Researcher: The target is alkylmercury lyase from Streptomyces: MHHNAMNIELLIVPDCPNTRTAADHLHQELDRLDLRDVTFRTRTITSQAEAEAAHFTGSPTILIDGSDPFAEPGRAPGPTCRMYRAPEGLPGVPTANQLRGALADALRGEPVARHPDR

The starting minibinder is: RKEYRKKMSKEERAIAQQMEYIVEEAADTEAGLPAFEFQLKKSKGMSKAMREYVKKLKKEFDEKR

In silico complex, binder last:
């Protein structure tokens, strides 16, 4: 079956100070891209085993179709915090612009059945 | 100085690795302090080896700010 389904998960640790900002950025960029059919789930990572199973290298992590668009090689999975490289520094969440780029890239990988671009 | 990593769990080592990263890459940034402080608070309930290693990392962090 071919369908245009983008699956987004927001993975966090308990009491992560960046959770609200990450969720706000996600809501904002999904709305700007007119992706009303796309929701995201928040999942809390509480153990090393969970972090390993999800390849979670720190909170918050945003998975798009099961993949972390900002993954850095060599980072150990663990229920930790994380930093992202951006032009303005090392924020604790992906910026809105970074998220927009990652979401746009995911849209370009969609099957043609839902969006006839040929 | 003790070999702290050998006395730490996988979870503790992952947290320590992230704290080491913050010390090396972000100590002089605005975001580095809250990131380090979050991990510092998380370490309070952990093993003695982890807590002692974190004190060492905090000293290094403060020196690099």
């Amino acid at each position: 079956m071919h369908h245009n389904a983008m699956n987004i998960e927001l993975l966090i640790v308990p009491d992560c100070p960046n959770t609200r900002t990450a969720a706000d950025h996600l809501h904002q960029e999904l709305d700007r891209l007119d992706l009303r059919d796309v929701t995201f789930r928040t999942r809390t990572i509480t153990s090393q085993a969970e972090a390993e199973a999800a390849h979670f290298t720190g909170s918050p992590t945003i998975l798009i179709d099961g993949s972390d668009p900002f993954a850095e090689p060599g980072r150990a999975p663990g229920p930790t915090c994380r930093m992202y490289r951006a032009p303005e520094g090392l924020p604790g969440v992906p910026t809105a612009n970074q998220l927009r780029g990652a979401l746009a890239d995911a849209l370009r990988g969609e099957p043609v059945a839902r969006h006839p671009d040929r | 100085r003790k070999e702290y990593r050998k006395k730490m769990s996988k979870e503790e080592r992952a947290i320590a690795q992230q704290m080491e990263y913050i010390v090396e890459e972000a100590a002089d940034t605005e975001a580095g302090l809250p990131a380090f402080e979050f991990q510092l608070k998380k370490s309070k309930g952990m093993s003695k080896a982890m807590r002692e290693y974190v004190k060492k990392l905090k000293k290094e962090f403060d020196e690099k700010r």

Modeller: All structures here are computed, and their implications for binding are estimates that no experiment has tested.

Researcher: Consider Q18->H with E25->K in the binder's second helix. Q18 rests against target T80 and C81, and E25 forms a salt bridge with target R85. Does the pair raise, lower or preserve predicted binding?

Modeller: It lowers it sharply, so the starting design remains the incumbent. No reliable bound arrangement emerges. Lysine may repel R85, and histidine may fit poorly where glutamine sits, but their effects cannot be separated.

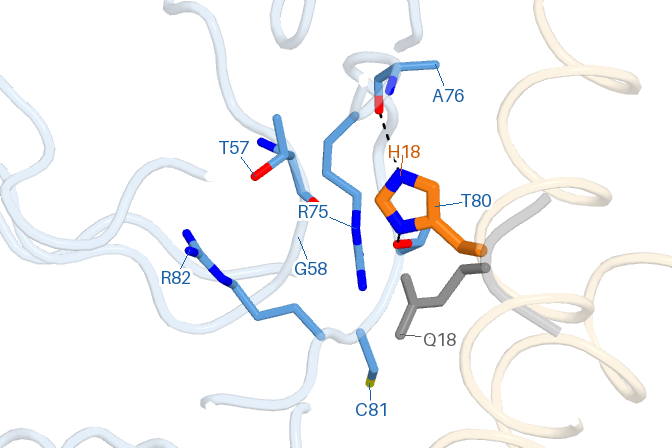
Q18->H is shown near target T57, T80 and C81, with the old side chain gray, the new one orange and target residues blue. Each close-up shows one of several predicted models, with close polar atoms joined by dashes; the text counts only contacts that most of the models share.

Researcher: Binder R1, in a loop, has no lasting target contact, while K10 in helix 2 touches target Q48 and pairs with E52. If built, would a design with R1->N and K10->R beat the incumbent?

Modeller: Most likely, yes, and both replacements carry forward. R10 lies against E52 and keeps the salt bridge, while binder Q17 gains a hydrogen bond to the backbone of target G74. That bond may help, though neither replacement can be credited alone.

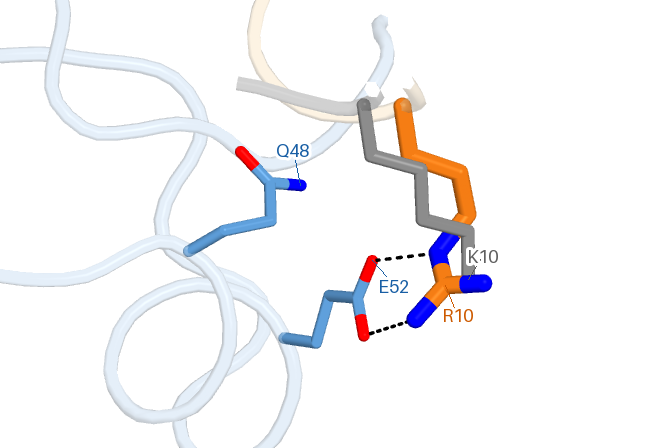
K10->R is shown beside target Q48 and E52.

Researcher: Does binding get worse or better with R10->K and A35->W? R10 pairs with target E52, and A35 in helix 3 only grazes target C81 and M83.

Modeller: Much worse, the prediction says, with no convincing placement of the binder. Tryptophan may be too bulky for this spot, although the simultaneous return to lysine leaves the cause unsettled.

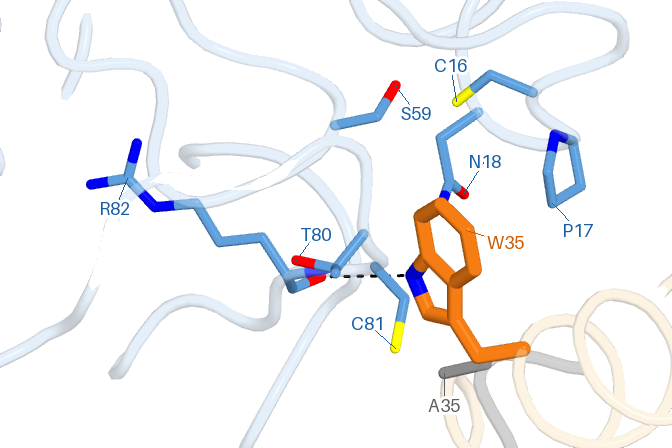
A35->W is shown among target P17, N18, C81 and R82.

Researcher: Binder A31 in helix 3 sits against target P91. Should A31->L be avoided?

Modeller: Yes, predicted binding drops steeply. The complex loses its well-defined arrangement, suggesting that the space beside P91 suits a methyl group and cannot take leucine.

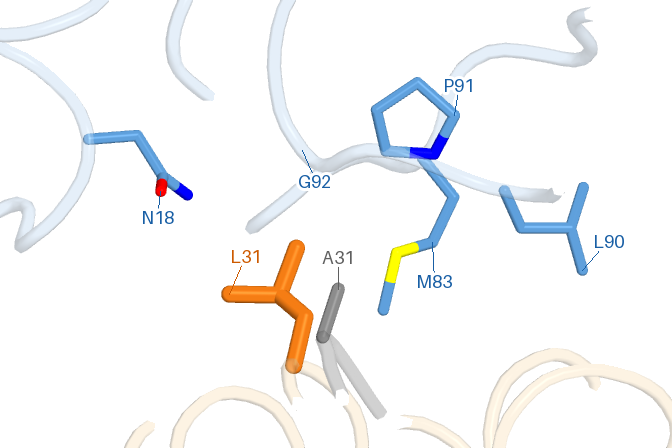
A31->L is shown near target M83, L90 and P91.

Researcher: Binder E11 in helix 2 contacts target Q48 and P79. What is the impact of E11->Y on binding strength?

Modeller: Predicted strength decreases greatly, and no dependable contacts can be assigned. A rigid aromatic ring probably fits poorly where the flexible glutamate lies.

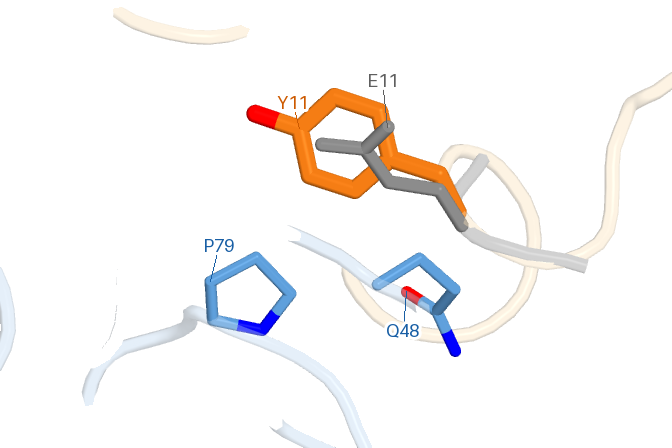
E11->Y is shown with target Q48 and P79.

Researcher: Consider A26->D in helix 2, where alanine lightly brushes target M83 and L90. Does it raise, lower or preserve binding?

Modeller: It lowers predicted binding severely, leaving the binder's position uncertain. Those neighbors are hydrophobic, so a carboxylate would probably shed water without finding a partner. Its extra size may also matter.

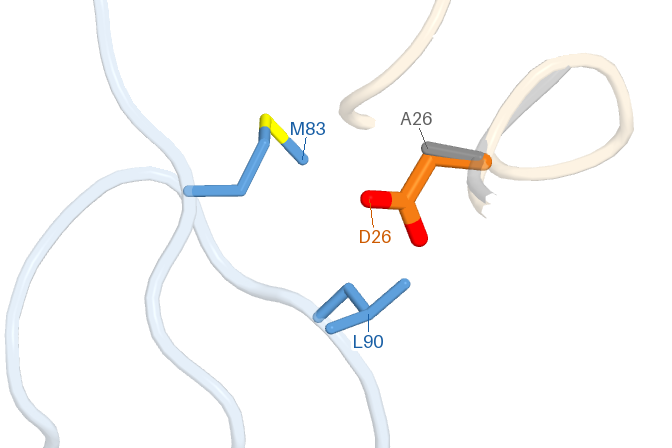
A26->D is laid onto the earlier design's pose beside target M83 and L90.

Researcher: Binder A14 in helix 2 makes glancing contact with target Q48, A76, P77, G78 and T80. Would an A14->I design beat the incumbent?

Modeller: Probably not; it is predicted to fall short. Isoleucine presses against A76, but binder Q17 loses its hydrogen bonds to the target backbone at G74 and A76, and binder E11 loses its packing against target P79. The larger side chain seems to hold the helix away from this target loop.

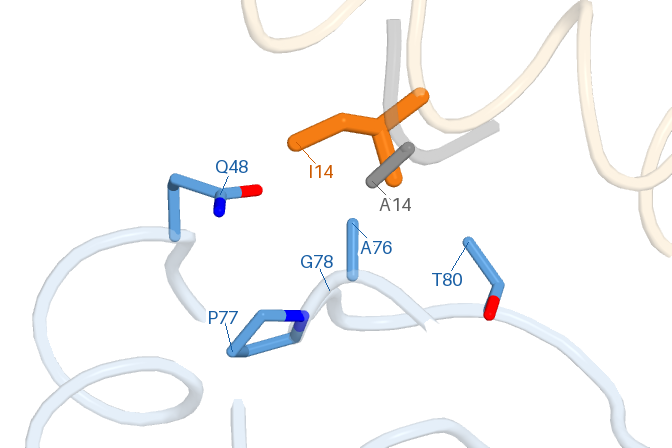
A14->I is shown against target A76, P77, G78 and T80.

Researcher: Is binding worse or better with E11->R and A14->L together? E11 meets target Q48 and P79, and A14 skims the target loop around A76.

Modeller: Far worse, most likely, since no trustworthy complex is predicted. Leucine could crowd the loop as isoleucine appears to, and the longer, oppositely charged arginine could add trouble of its own.

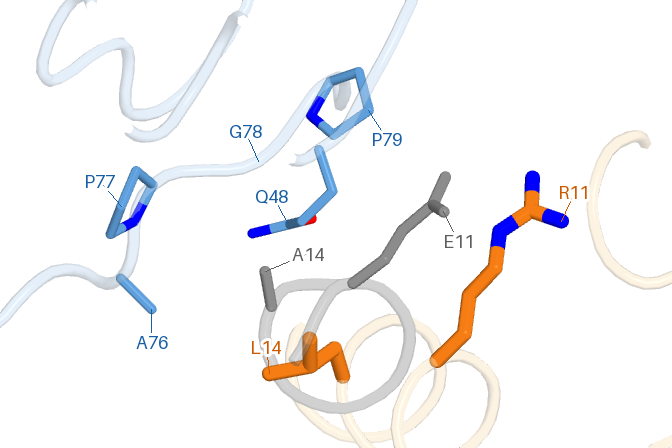
A14->L and E11->R are shown near target Q48, A76 and P79.

Researcher: Should E11->W be avoided, given that the incumbent's glutamate lies against target Q48 and P79?

Modeller: Yes, expected binding falls a long way, and the binder finds no clear placement. Together with the tyrosine result, this suggests that the site excludes large rings.

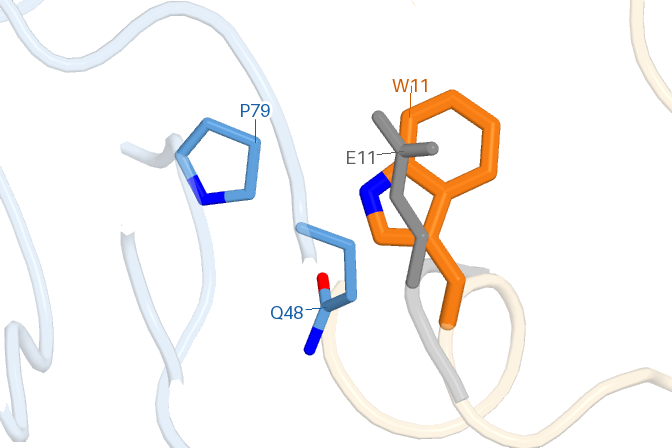
E11->W is shown beside target Q48 and P79.

Researcher: What impact do E11->Q and A35->G have together? E11 touches target Q48 and P79, while A35 just reaches target C81 and M83.

Modeller: Predicted strength is essentially unaffected, so the incumbent stays. Both new residues keep the old contacts. Binder A26 and A31 gain packing against target L90 and M83 respectively, while binder F38 loses target C81. Glutamine resembles glutamate in shape, so shape may matter more than charge at position 11.

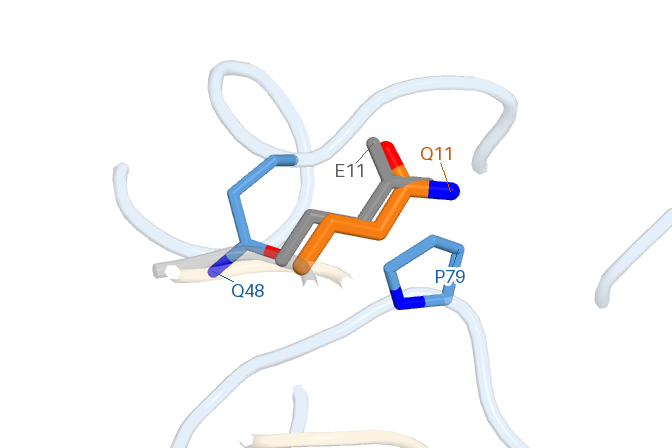
E11->Q is shown with target Q48 and P79.

Researcher: Consider A35->Y with K42->L in helix 3. A35 grazes target C81 and M83, and K42 hardly meets target P79. Does the pair raise, lower or preserve binding?

Modeller: It lowers modelled binding greatly. Y35 contacts target M83 and G92 and hydrogen-bonds to the G92 backbone, L42 meets target T80, and binder A26 gains M83. However, binder A31, F38 and Q39 lose their packing against target P91, D15 and T80 respectively. The new contacts may come at the price of displacing helix 3, and either replacement could contribute.

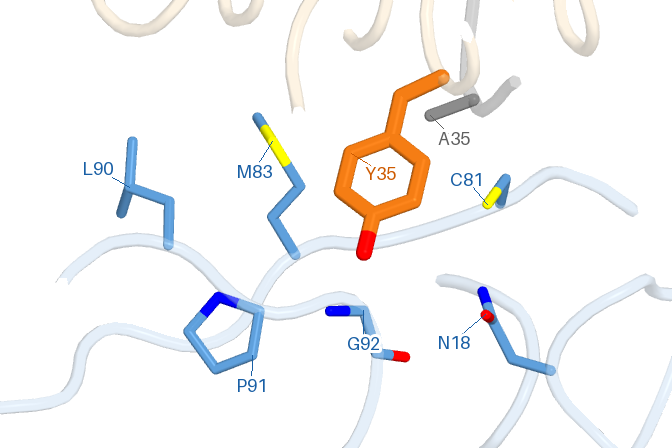
A35->Y is shown near target C81, M83, P91 and G92.

Researcher: Binder F38 in helix 3 lies against target V13, D15, P17 and C81. If built, would F38->W beat the incumbent?

Modeller: Most likely, yes, by a wide predicted margin, and it becomes the incumbent. Tryptophan keeps V13, P17 and C81, gives up D15, reaches target P79 and T80, and hydrogen-bonds to the backbone of target P14. Binder Q18 gains hydrogen bonds to target T80 and the T57 backbone, and shifts its packing from C81 to target R82. The broader ring probably spans the two target loops better, and its NH supplies a donor that phenylalanine lacks.

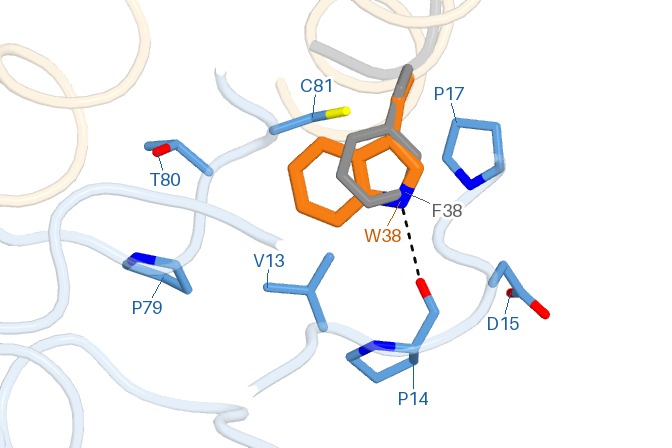
F38->W is shown among target V13, P14, P17, P79, T80 and C81.

Researcher: Binder R10 now touches target Q48 and forms a salt bridge with E52. Does binding get worse or better with R10->A?

Modeller: Most likely neither, by the prediction, so arginine stays. Alanine keeps the Q48 contact and loses the salt bridge, which suggests that this charge pair contributes little.

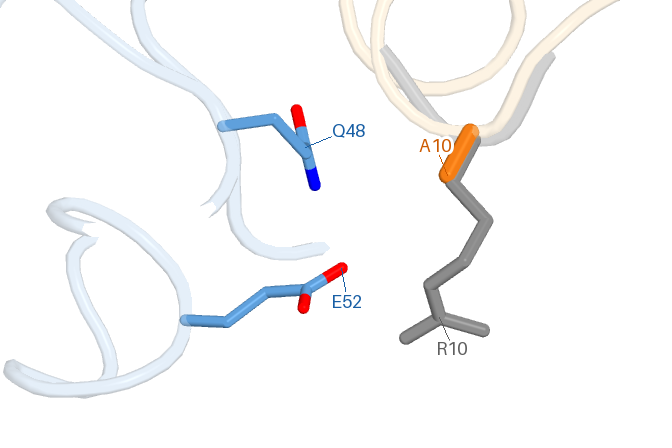
R10->A is shown beside target Q48 and E52.

Researcher: Should A26->M be avoided? The alanine makes only faint contact with target M83 and L90.

Modeller: Yes, computed binding drops heavily, with no settled bound arrangement. Since hydrophobic methionine fails as charged aspartate does, lack of room is the likelier common cause.

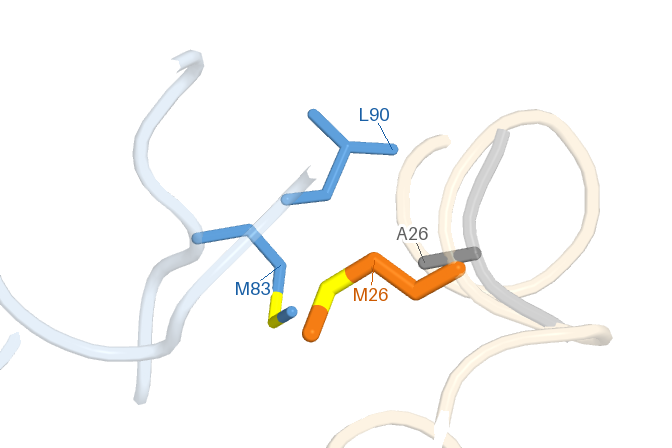
A26->M is laid onto the earlier design's pose near target M83 and L90.

Researcher: What does A31->V do to binding strength, with the alanine resting on target P91?

Modeller: Predicted strength decreases sharply. Valine contacts target M83 instead of P91. Binder Q18 loses its hydrogen bonds to target T57 and T80, and instead touches target C81 and bonds to its backbone. Even modest added bulk at position 31 seems to shift the interface.

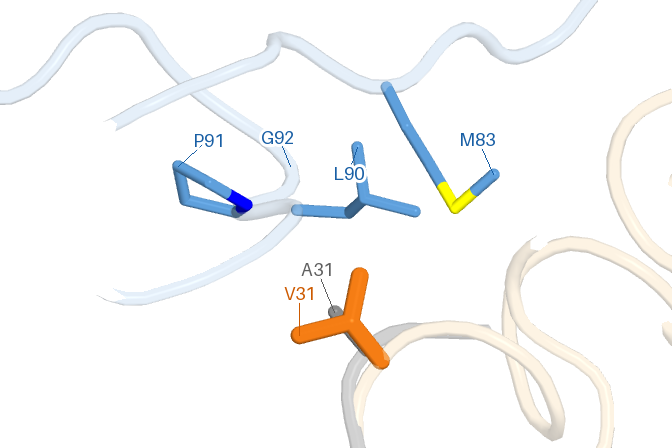
A31->V is shown with target M83, L90 and P91.

Researcher: Consider A35->V, where alanine only brushes target C81 and M83. Does it raise, lower or preserve binding?

Modeller: It raises predicted binding, and the replacement joins the incumbent. Valine nestles against target C81, R82 and M83. It probably fills a small hollow that alanine leaves open and that an aromatic ring would overfill.

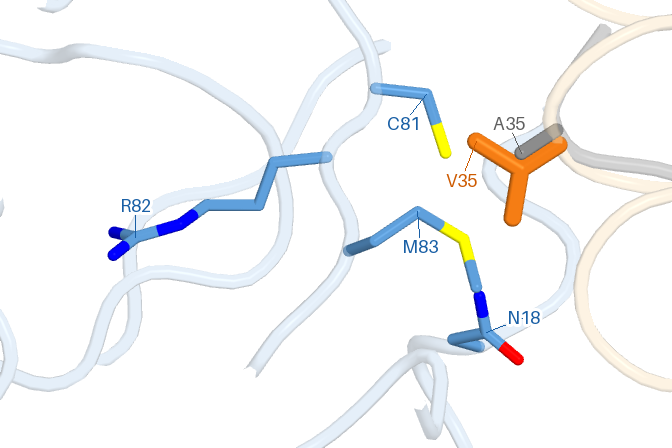
A35->V is shown against target N18, C81, R82 and M83.

Researcher: In this incumbent, binder E25 only skims target R85 and L90. Would an E25->Q design bind better?

Modeller: Probably not; they are predicted to be even, so glutamate stays. Glutamine makes the same light contacts, implying that a negative charge is dispensable here.

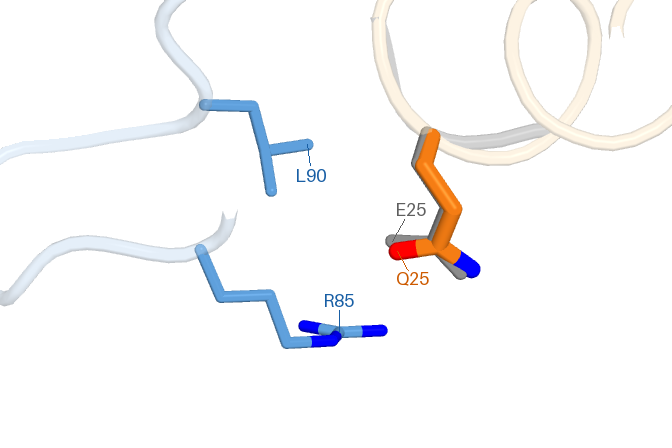
E25->Q is shown near target R85 and L90.

Researcher: What is the impact of R10->L, where arginine touches target Q48 and pairs with E52?

Modeller: Expected binding strength is about unchanged, and the incumbent stands. Leucine keeps Q48 without the salt bridge, as alanine does, which again points to a tolerant position.

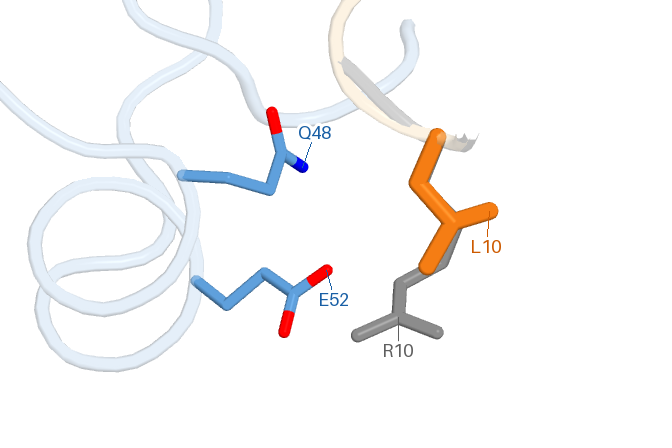
R10->L is shown with target Q48 and E52.

Researcher: Which design ranks best overall?

Modeller: The one carrying R1->N, K10->R, A35->V and F38->W. It is predicted to bind far better than the start, with a confidently modelled interface. Its sequence is: NKEYRKKMSREERAIAQQMEYIVEEAADTEAGLPVFEWQLKKSKGMSKAMREYVKKLKKEFDEKR

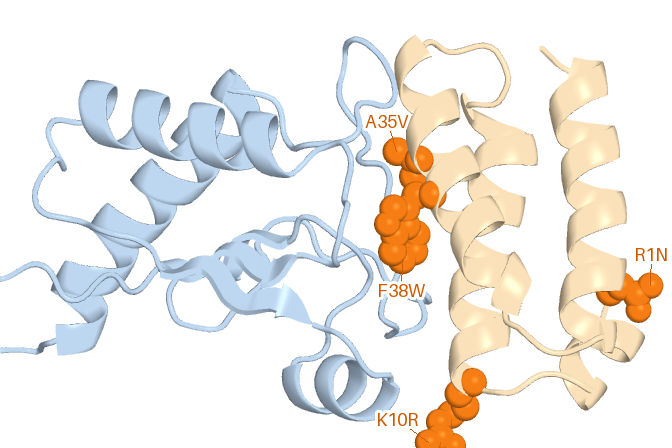
The whole final complex is shown with the target pale blue, the binder pale orange and the side chains that differ from the start as orange spheres.

Researcher: What does this target want from a binder?

Modeller: The predictions favor two helices fitted closely against the target's loops. On binder helix 3, they favor tryptophan at 38, spanning target V13, P17 and P79 through C81 while bonding to the P14 backbone. They also favor a compact hydrophobic residue at 35, with valine meeting target C81 through M83. Binder P34 and Q39 add contacts with target P17 and C81 respectively.

On helix 2, the amides of Q17 and Q18 supply hydrogen bonds, mostly to the target backbone. Binder I15, Y21 and I22 provide packing, though no replacement tests them. Position 11 appears to suit the shape of glutamate or glutamine, while the charges at 10 and 25 look optional.

The predictions favor keeping alanine at binder positions 14, 26 and 31, where every larger residue tried fares worse. They disfavor aromatic rings at 11 and, on the weaker evidence of paired replacements, at 35, as well as histidine at 18 combined with lysine at 25. A lightly touching alanine does not always have room to grow, and the predictions reward added bulk where the surrounding packing and hydrogen bonds largely survive.